# Side-chain changes in a minibinder against an Enterococcus DUF6932 family protein

Target sequence (possibly one domain of the full protein): MVLNQEFEKRAIAFDANGNYIPGIHQVTMQEFEELFIKNMPQSSTRKRNLDGLRNFFDSDIMNHCQQAITKIWIDGSFCTNKENPNDIDGVIFLDPHPSKLEITNNFLSRFNEWHFLAHEKFYSDLYPIYDVGVITPNIDDYLSIMPREDVHGLIQQFDHDMKYWMGQFSFDRNRNPKGIFEIITDGGVLS

Starting binder, 64 residues: MSKAIKFMLEFLENKRKNLKEMIKKLEKNGKDKYELRYLKSQLKMIERMIKRLKERQKELKEKQ

Co-folded model of the target and the binder:
Amino acid sequence: MVLNQEFEKRAIAFDANGNYIPGIHQVTMQEFEELFIKNMPQSSTRKRNLDGLRNFFDSDIMNHCQQAITKIWIDGSFCTNKENPNDIDGVIFLDPHPSKLEITNNFLSRFNEWHFLAHEKFYSDLYPIYDVGVITPNIDDYLSIMPREDVHGLIQQFDHDMKYWMGQFSFDRNRNPKGIFEIITDGGVLS
Amino acid sequence: MSKAIKFMLEFLENKRKNLKEMIKKLEKNGKDKYELRYLKSQLKMIERMIKRLKERQKELKEKQ
């Protein structure tokens, strides 16, 4: 495995507060596992938590929406040098393309069910938002069903949701900066 | 196309419902004046989108 230069700095990447350096760090699941499990072998919870996240994404509920997931963000104490974090905090980015709305509408209608299940059985505290990045490259598909003014309204709302979580995940409760980890899915699969 | 409009309407109607619930909860609180104004602005925008999309849906059915 060949890691990029930023992962070669991982011994220095945690600050005095135990936080990873600020920014949105795009990683594979293999790179993420290396950083937060294999490099932290004394942890008694980290393997359990990440296995939980993987098993949740393989669950029946997630299999039905898998093709409509574009990426996830991971944060919280799991993405610090804390030895035994209790869970994984994350945000699931859903594809807002009109062709995916049937799937995402159904997934979101079951939010209370799967959110509780993910936390209680899979050690994952997960929230969904729509991926605003899908709209502009597909603008003509939106304009075929709604006027440009309304497409801009959707962009503003989804962008606001993303910035909310960017703000929540970029700082700890004492307002110290910390990093966010982003995993791009391949057909909804964490890879 | 008409399925895309149907599912967009379902999305918008669910968004409308959630916004109304959030507004109702914040009105009882009374402390988050700016957030309440923002949510009411968003509700107005969503209701306008729903109206226009229902008109679009009706037009497509009449052409069928």

The site on the target was mostly helical, with hydrophobic residues such as L101, Y130, I145, L154 and F158 alongside polar and charged ones such as N105, D150, Q157 and D161. The binder covered it with two helices. All structures and outcomes described here came from computational prediction, and no binding was tested experimentally.

Each round changed the binder and compared the result with the current lead, the best design up to that point.

## The surface around target F158 and Q157

Round 1 applied F11M/M45Q to the starting design. F11, on helix 1, had rested against target Y130 and F158, and M45, on helix 2, against target G153. The pair was predicted to be helpful and became the current lead. M11 kept the same aromatic partners, while Q45 stayed over G153 and added hydrogen bonds to target Q156 and Q157. A flexible methionine may fit between the rings more easily, and an amide can pair with glutamines as methionine cannot, but the two contributions were not separated.

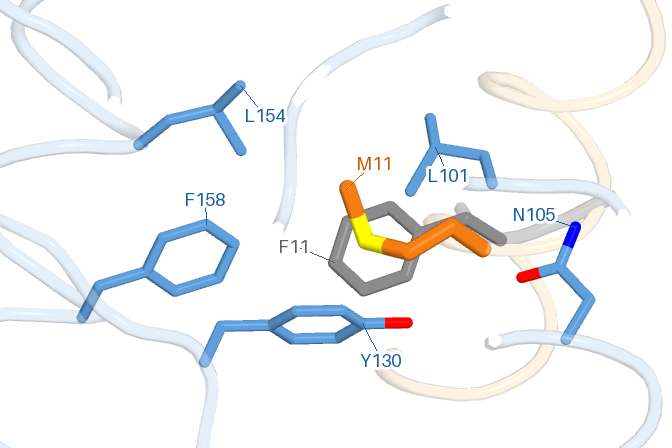
F11M beside target Y130, L154 and F158, with the old side chain in gray, the new one in orange and target residues in blue. Only one of the repeated predictions is pictured each time, with dashes for its possible hydrogen bonds; a bond that most other predictions lack is treated as absent in the text.

Round 2 tested M11F/I46M, restoring the ring against target Y130 and F158 and replacing a helix 2 isoleucine that lay on target Q157. The prediction was that this was harmful, and it was not kept. F11 contacted the same rings, but M46 only grazed Q157, and binder Q45 lost its hydrogen bond to target Q156. Either the stiffer side chain at 11 or the looser packing at 46 could have been responsible.

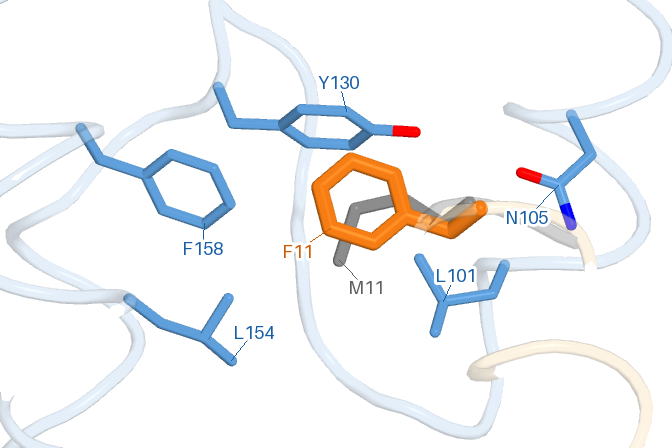
M11F with target L101, Y130, L154 and F158.

In round 3, I5P/I46D replaced the isoleucines touching target I145 and Q157, respectively. This combination was predicted to be very harmful and was discarded. P5 had no stable contact, D46 scarcely reached Q157, and the binder shifted, gaining contacts near target N105 while Y38 left target H160. Proline lacks the backbone NH that a helix uses for hydrogen bonding, and aspartate offers little surface for packing, so both changes were plausible causes.

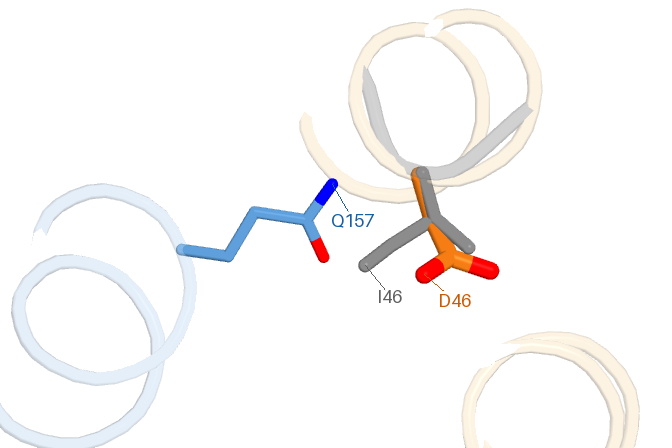
I46D near target Q157, with the old binder laid onto the new pose.

## The flanks near target E102, S144 and D161

Round 4 introduced F7W/R56Q. On helix 1, F7 had lain against target L101 and E102, with a backbone hydrogen bond to target N105. On helix 2, R56 had bonded to the backbone of target S144 and touched I145. The changes were predicted to be harmless but brought no gain, so the current lead stood. W7 reproduced the contacts of phenylalanine, whereas Q56 largely withdrew from its partners. This suggested spare room at 7 and little dependence on the bond from 56.

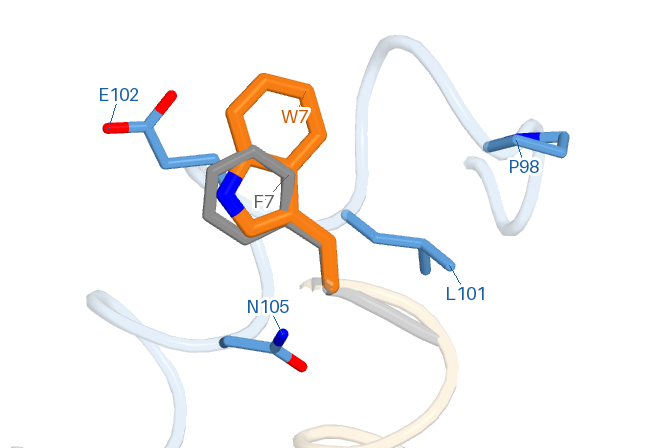
F7W with target P98, L101, E102 and N105.

Round 5 exchanged basic residues through K15R/R56K. K15, on helix 1, had touched target Q157 and formed a salt bridge with target D161, while R56 met target S144 and I145. The exchange was predicted to be helpful, and this design took over as the current lead. R15 retained the salt bridge, hydrogen-bonded to Q157 and lay against target F158, while K56 made the same contacts as its predecessor. Arginine's flat guanidinium group can serve several partners at once, making K15R the likelier source of the gain, although it was not tested alone.

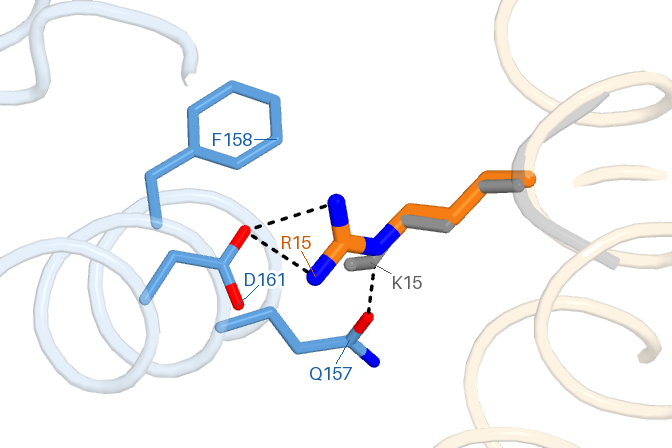
K15R with target Q157, F158 and D161.

Round 6 combined F7Y/E10Q on helix 1, where F7 covered target L101 and E102, and E10 only brushed target N105. The predicted effect was neutral, and neither change was adopted. Y7 added a hydrogen bond to E102, and Q10 remained marginal. A bond at the interface edge may gain little because water can satisfy the same groups.

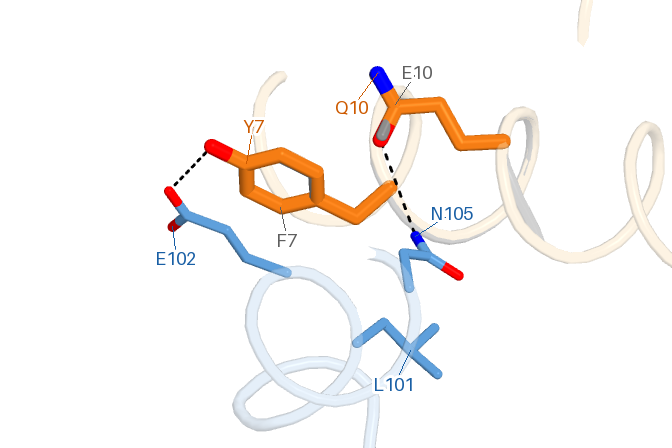
F7Y/E10Q beside target L101, E102 and N105.

## Helix 2 and the edge near target N105

Round 7 placed Q42S/M49F on helix 2. Q42 had leaned on target Q157 and shared a backbone hydrogen bond with it, while M49 lay across target D150, G153 and L154. These changes were predicted to be strongly harmful and were dropped. S42 kept the hydrogen bond but lost the packing, and F49 touched the same residues as methionine. The contacts did not fully explain so large a loss, though a rigid ring may fit poorly against the helix backbone exposed at G153.

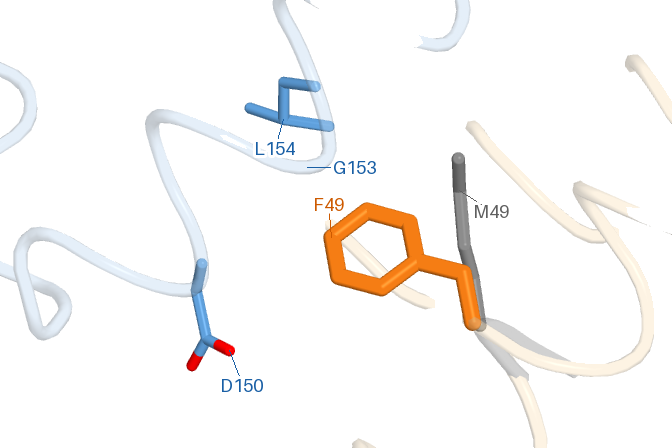
M49F at target D150, G153 and L154, with the old binder laid onto the new pose.

The changes in round 8 were F7H/R52Y, affecting the ring on target L101 and E102 and a helix 2 arginine that formed a salt bridge with target D150. Together they were predicted to be harmless, and the current lead was retained. H7 preserved the contacts of F7, while Y52 gave up the salt bridge and settled against target M146 and P147. The new packing may have offset the lost charge pair.

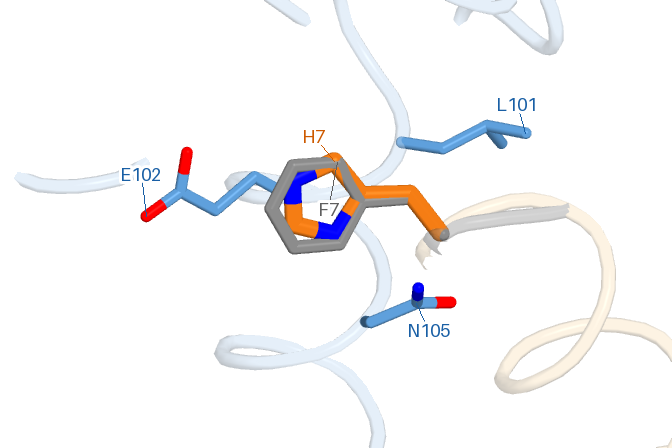
F7H with target L101, E102 and N105.

Round 9 examined E35K/Y38T, early in helix 2. E35 had no persistent target contact, and Y38 touched target H160. The pair was predicted to make no real difference and was not carried forward. K35 also stayed clear of the target, and the smaller T38 still reached H160, suggesting that this end needed neither a particular charge at 35 nor a ring at 38.

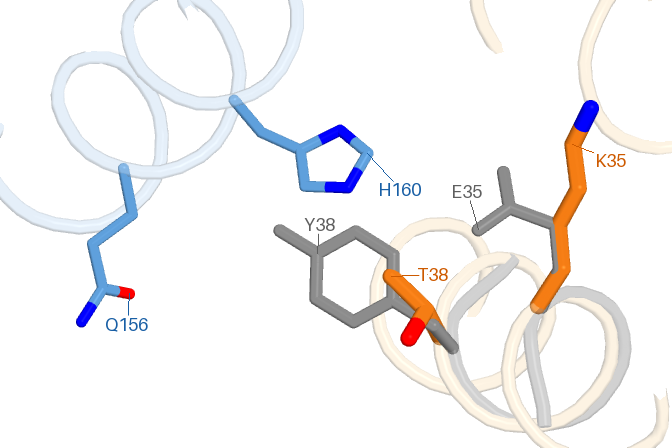
Y38T/E35K near target Q156 and H160.

Round 10 made E10Y/Q45M. E10 had been at the fringe of target N105, while Q45 sat over target G153 and hydrogen-bonded to target Q157. The variant was set aside, as the changes were predicted to be harmful. Y10 gained packing on N105, and M45 remained on G153 without the hydrogen bond. Together with round 1, this pointed toward a preference for glutamine at 45, although a cost from tyrosine could not be excluded.

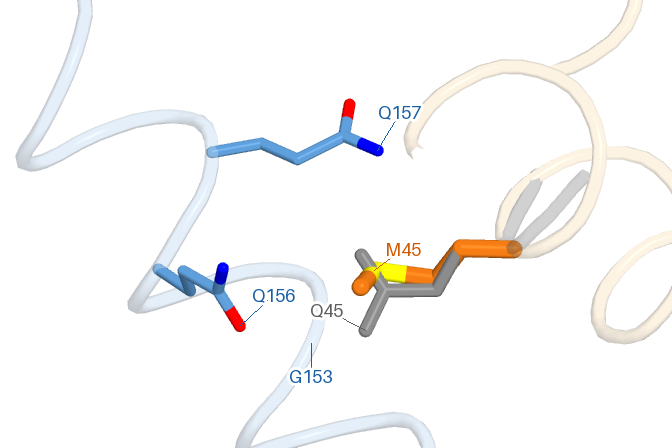
Q45M with target G153, Q156 and Q157.

Round 11 tried F7I/E10R, replacing the ring on target L101 and E102 and the glutamate just within reach of target N105. Both changes together were predicted to be harmless, leaving the current lead in place. I7 maintained the existing contacts, and R10 lay along N105 and hydrogen-bonded to target N106. Position 7 evidently did not require an aromatic residue, and another added bond at this edge brought no net benefit.

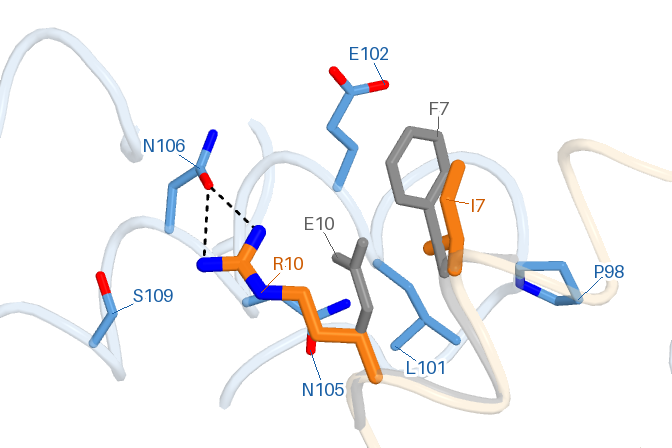
F7I/E10R with target L101, E102, N105 and N106.

## The target helix from D150 to D161

Round 12 introduced Q42K/M49R, at the residue against target Q157 and the one spanning target D150, G153 and L154. The pair was predicted to be severely harmful and was rejected. The binder could no longer be placed reliably, so no new contacts could be assigned. Despite the acidic D150 nearby, arginine may have been too bulky and polar to lie against G153 and L154. As in round 7, the simultaneous change at 42 prevented a firm attribution.

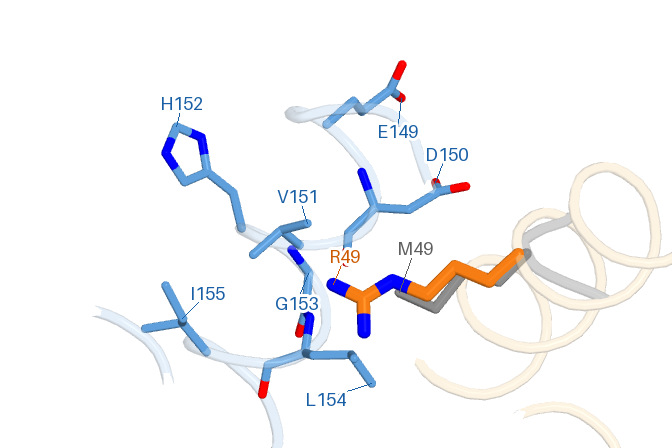
M49R near target D150, G153 and L154, with the variant laid onto the earlier design's pose.

Round 13 turned to helix 1 with L12W/R15Q. L12 had only skimmed target L154, whereas R15 engaged target Q157, F158 and D161. A large harmful effect was predicted, and the changes were not retained. This variant also lacked a dependable binding orientation. Glutamine cannot form the salt bridge, and tryptophan may have crowded the space beside L154.

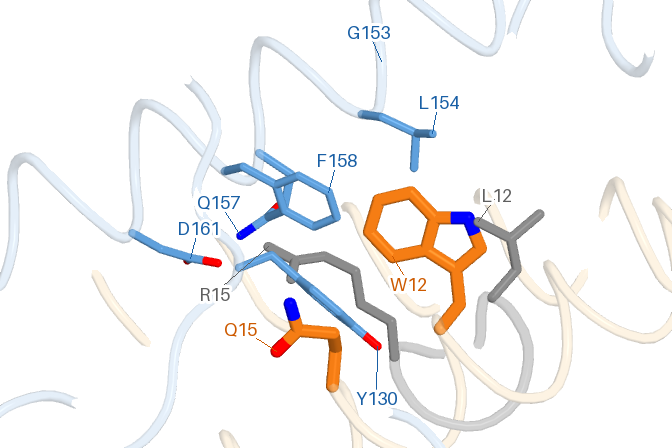
R15Q/L12W with target L154, Q157, F158 and D161.

In round 14, E10D/R15S shortened both the glutamate near target N105 and the arginine contacting target Q157, F158 and D161. The prediction was markedly harmful, so the current lead remained. D10 was as peripheral as E10, but S15 lost F158 and D161 and hardly reached Q157. Since position 10 had accepted glutamine and arginine, the loss of R15 was the more probable cause, though aspartate also tends to weaken helices.

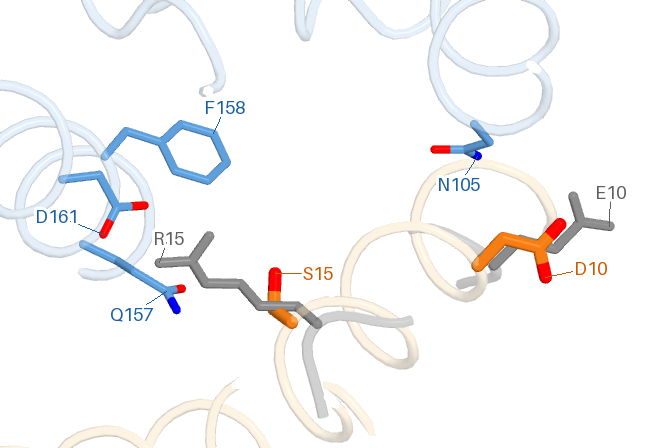
R15S/E10D with target N105, Q157, F158 and D161.

Round 15 tested M1H/Q42H. M1, in the binder's N-terminal loop, had touched target S144 and I145, and Q42 had rested on target Q157. These changes were predicted to be harmless, with no advantage to carry forward. H1 kept only S144, while H42 preserved the Q157 contacts and extended to target H160. Position 42 therefore appeared able to accommodate a ring.

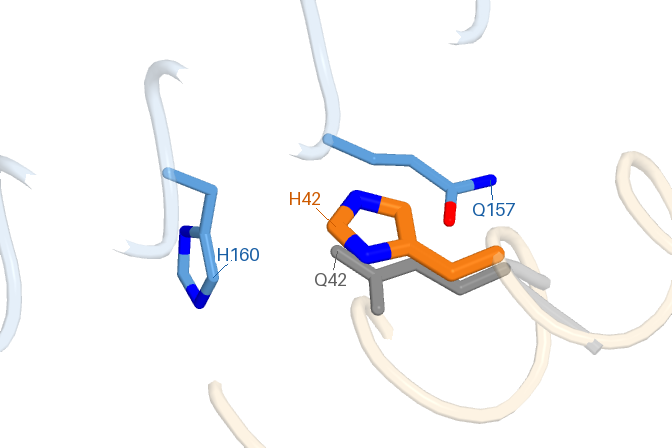
Q42H with target Q157 and H160.

Round 16 applied Q42Y/L53I on helix 2, where Q42 met target Q157 and L53 made only glancing contact with target I145. The result was predicted to be neutral, and the current lead was unchanged. Y42 kept the backbone hydrogen bond and spread across target Q156, Q157 and H160, while I53 packed against target I145 and M146. Why the broader contact brought no gain was unclear. The tolerance at 42 made position 49 the stronger suspect in rounds 7 and 12, although serine and lysine at 42 were never tested alone.

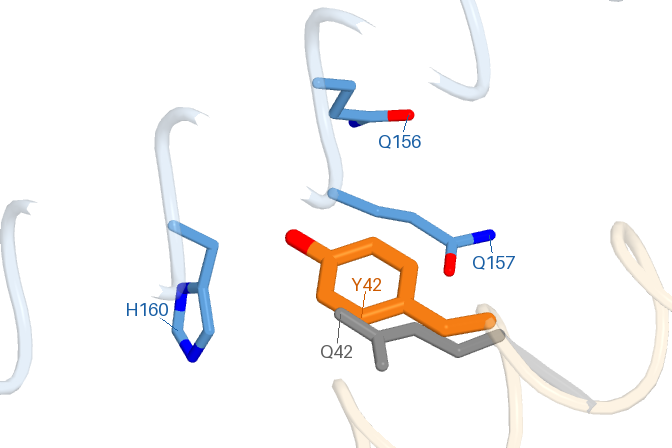
Q42Y with target Q156, Q157 and H160.

## The interface as a whole

The best design was the one from round 5, carrying F11M/K15R/M45Q/R56K. It was predicted to improve on the starting binder, and its interface was modelled with confidence.

Final binder: MSKAIKFMLEMLENRRKNLKEMIKKLEKNGKDKYELRYLKSQLKQIERMIKRLKEKQKELKEKQ

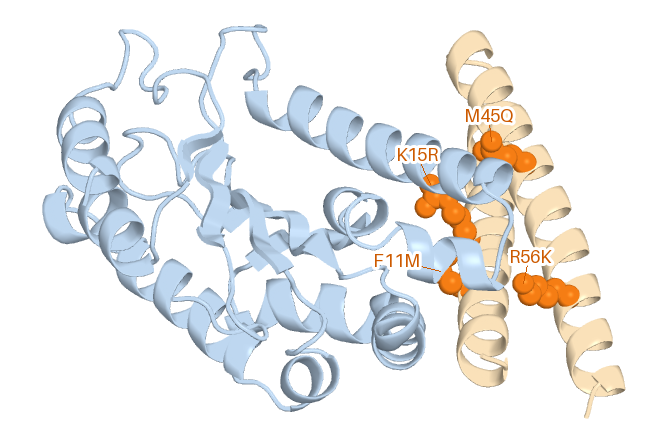
The final complex, with the target in pale blue, the binder in pale orange and side chains that differ from the start as orange spheres.

Because changes came in pairs, preferences at single positions remained inferences. The predictions favored a hydrophobic center, with flexible methionines at binder 11, against target L101, Y130 and F158, and at binder 49, over target G153 and L154. Binder M8, which contacted target L101, Y142, I145 and L154, was never varied. Beside this center they favored arginine at binder 15, reaching target Q157, F158 and D161, and glutamine at 45, bonding to Q157. The best design also kept binder I5 against target I145 and binder I46 against target Q157.

Binder positions 1, 7, 35, 38, 52, 53 and 56 accepted substitutes, as did 10 and 42 in some pairings, but extra contacts there gave no predicted gain. The predictions argued most strongly against designs with a short or uncharged residue at 15, a ring or a charge at 49, or proline at 5 together with aspartate at 46.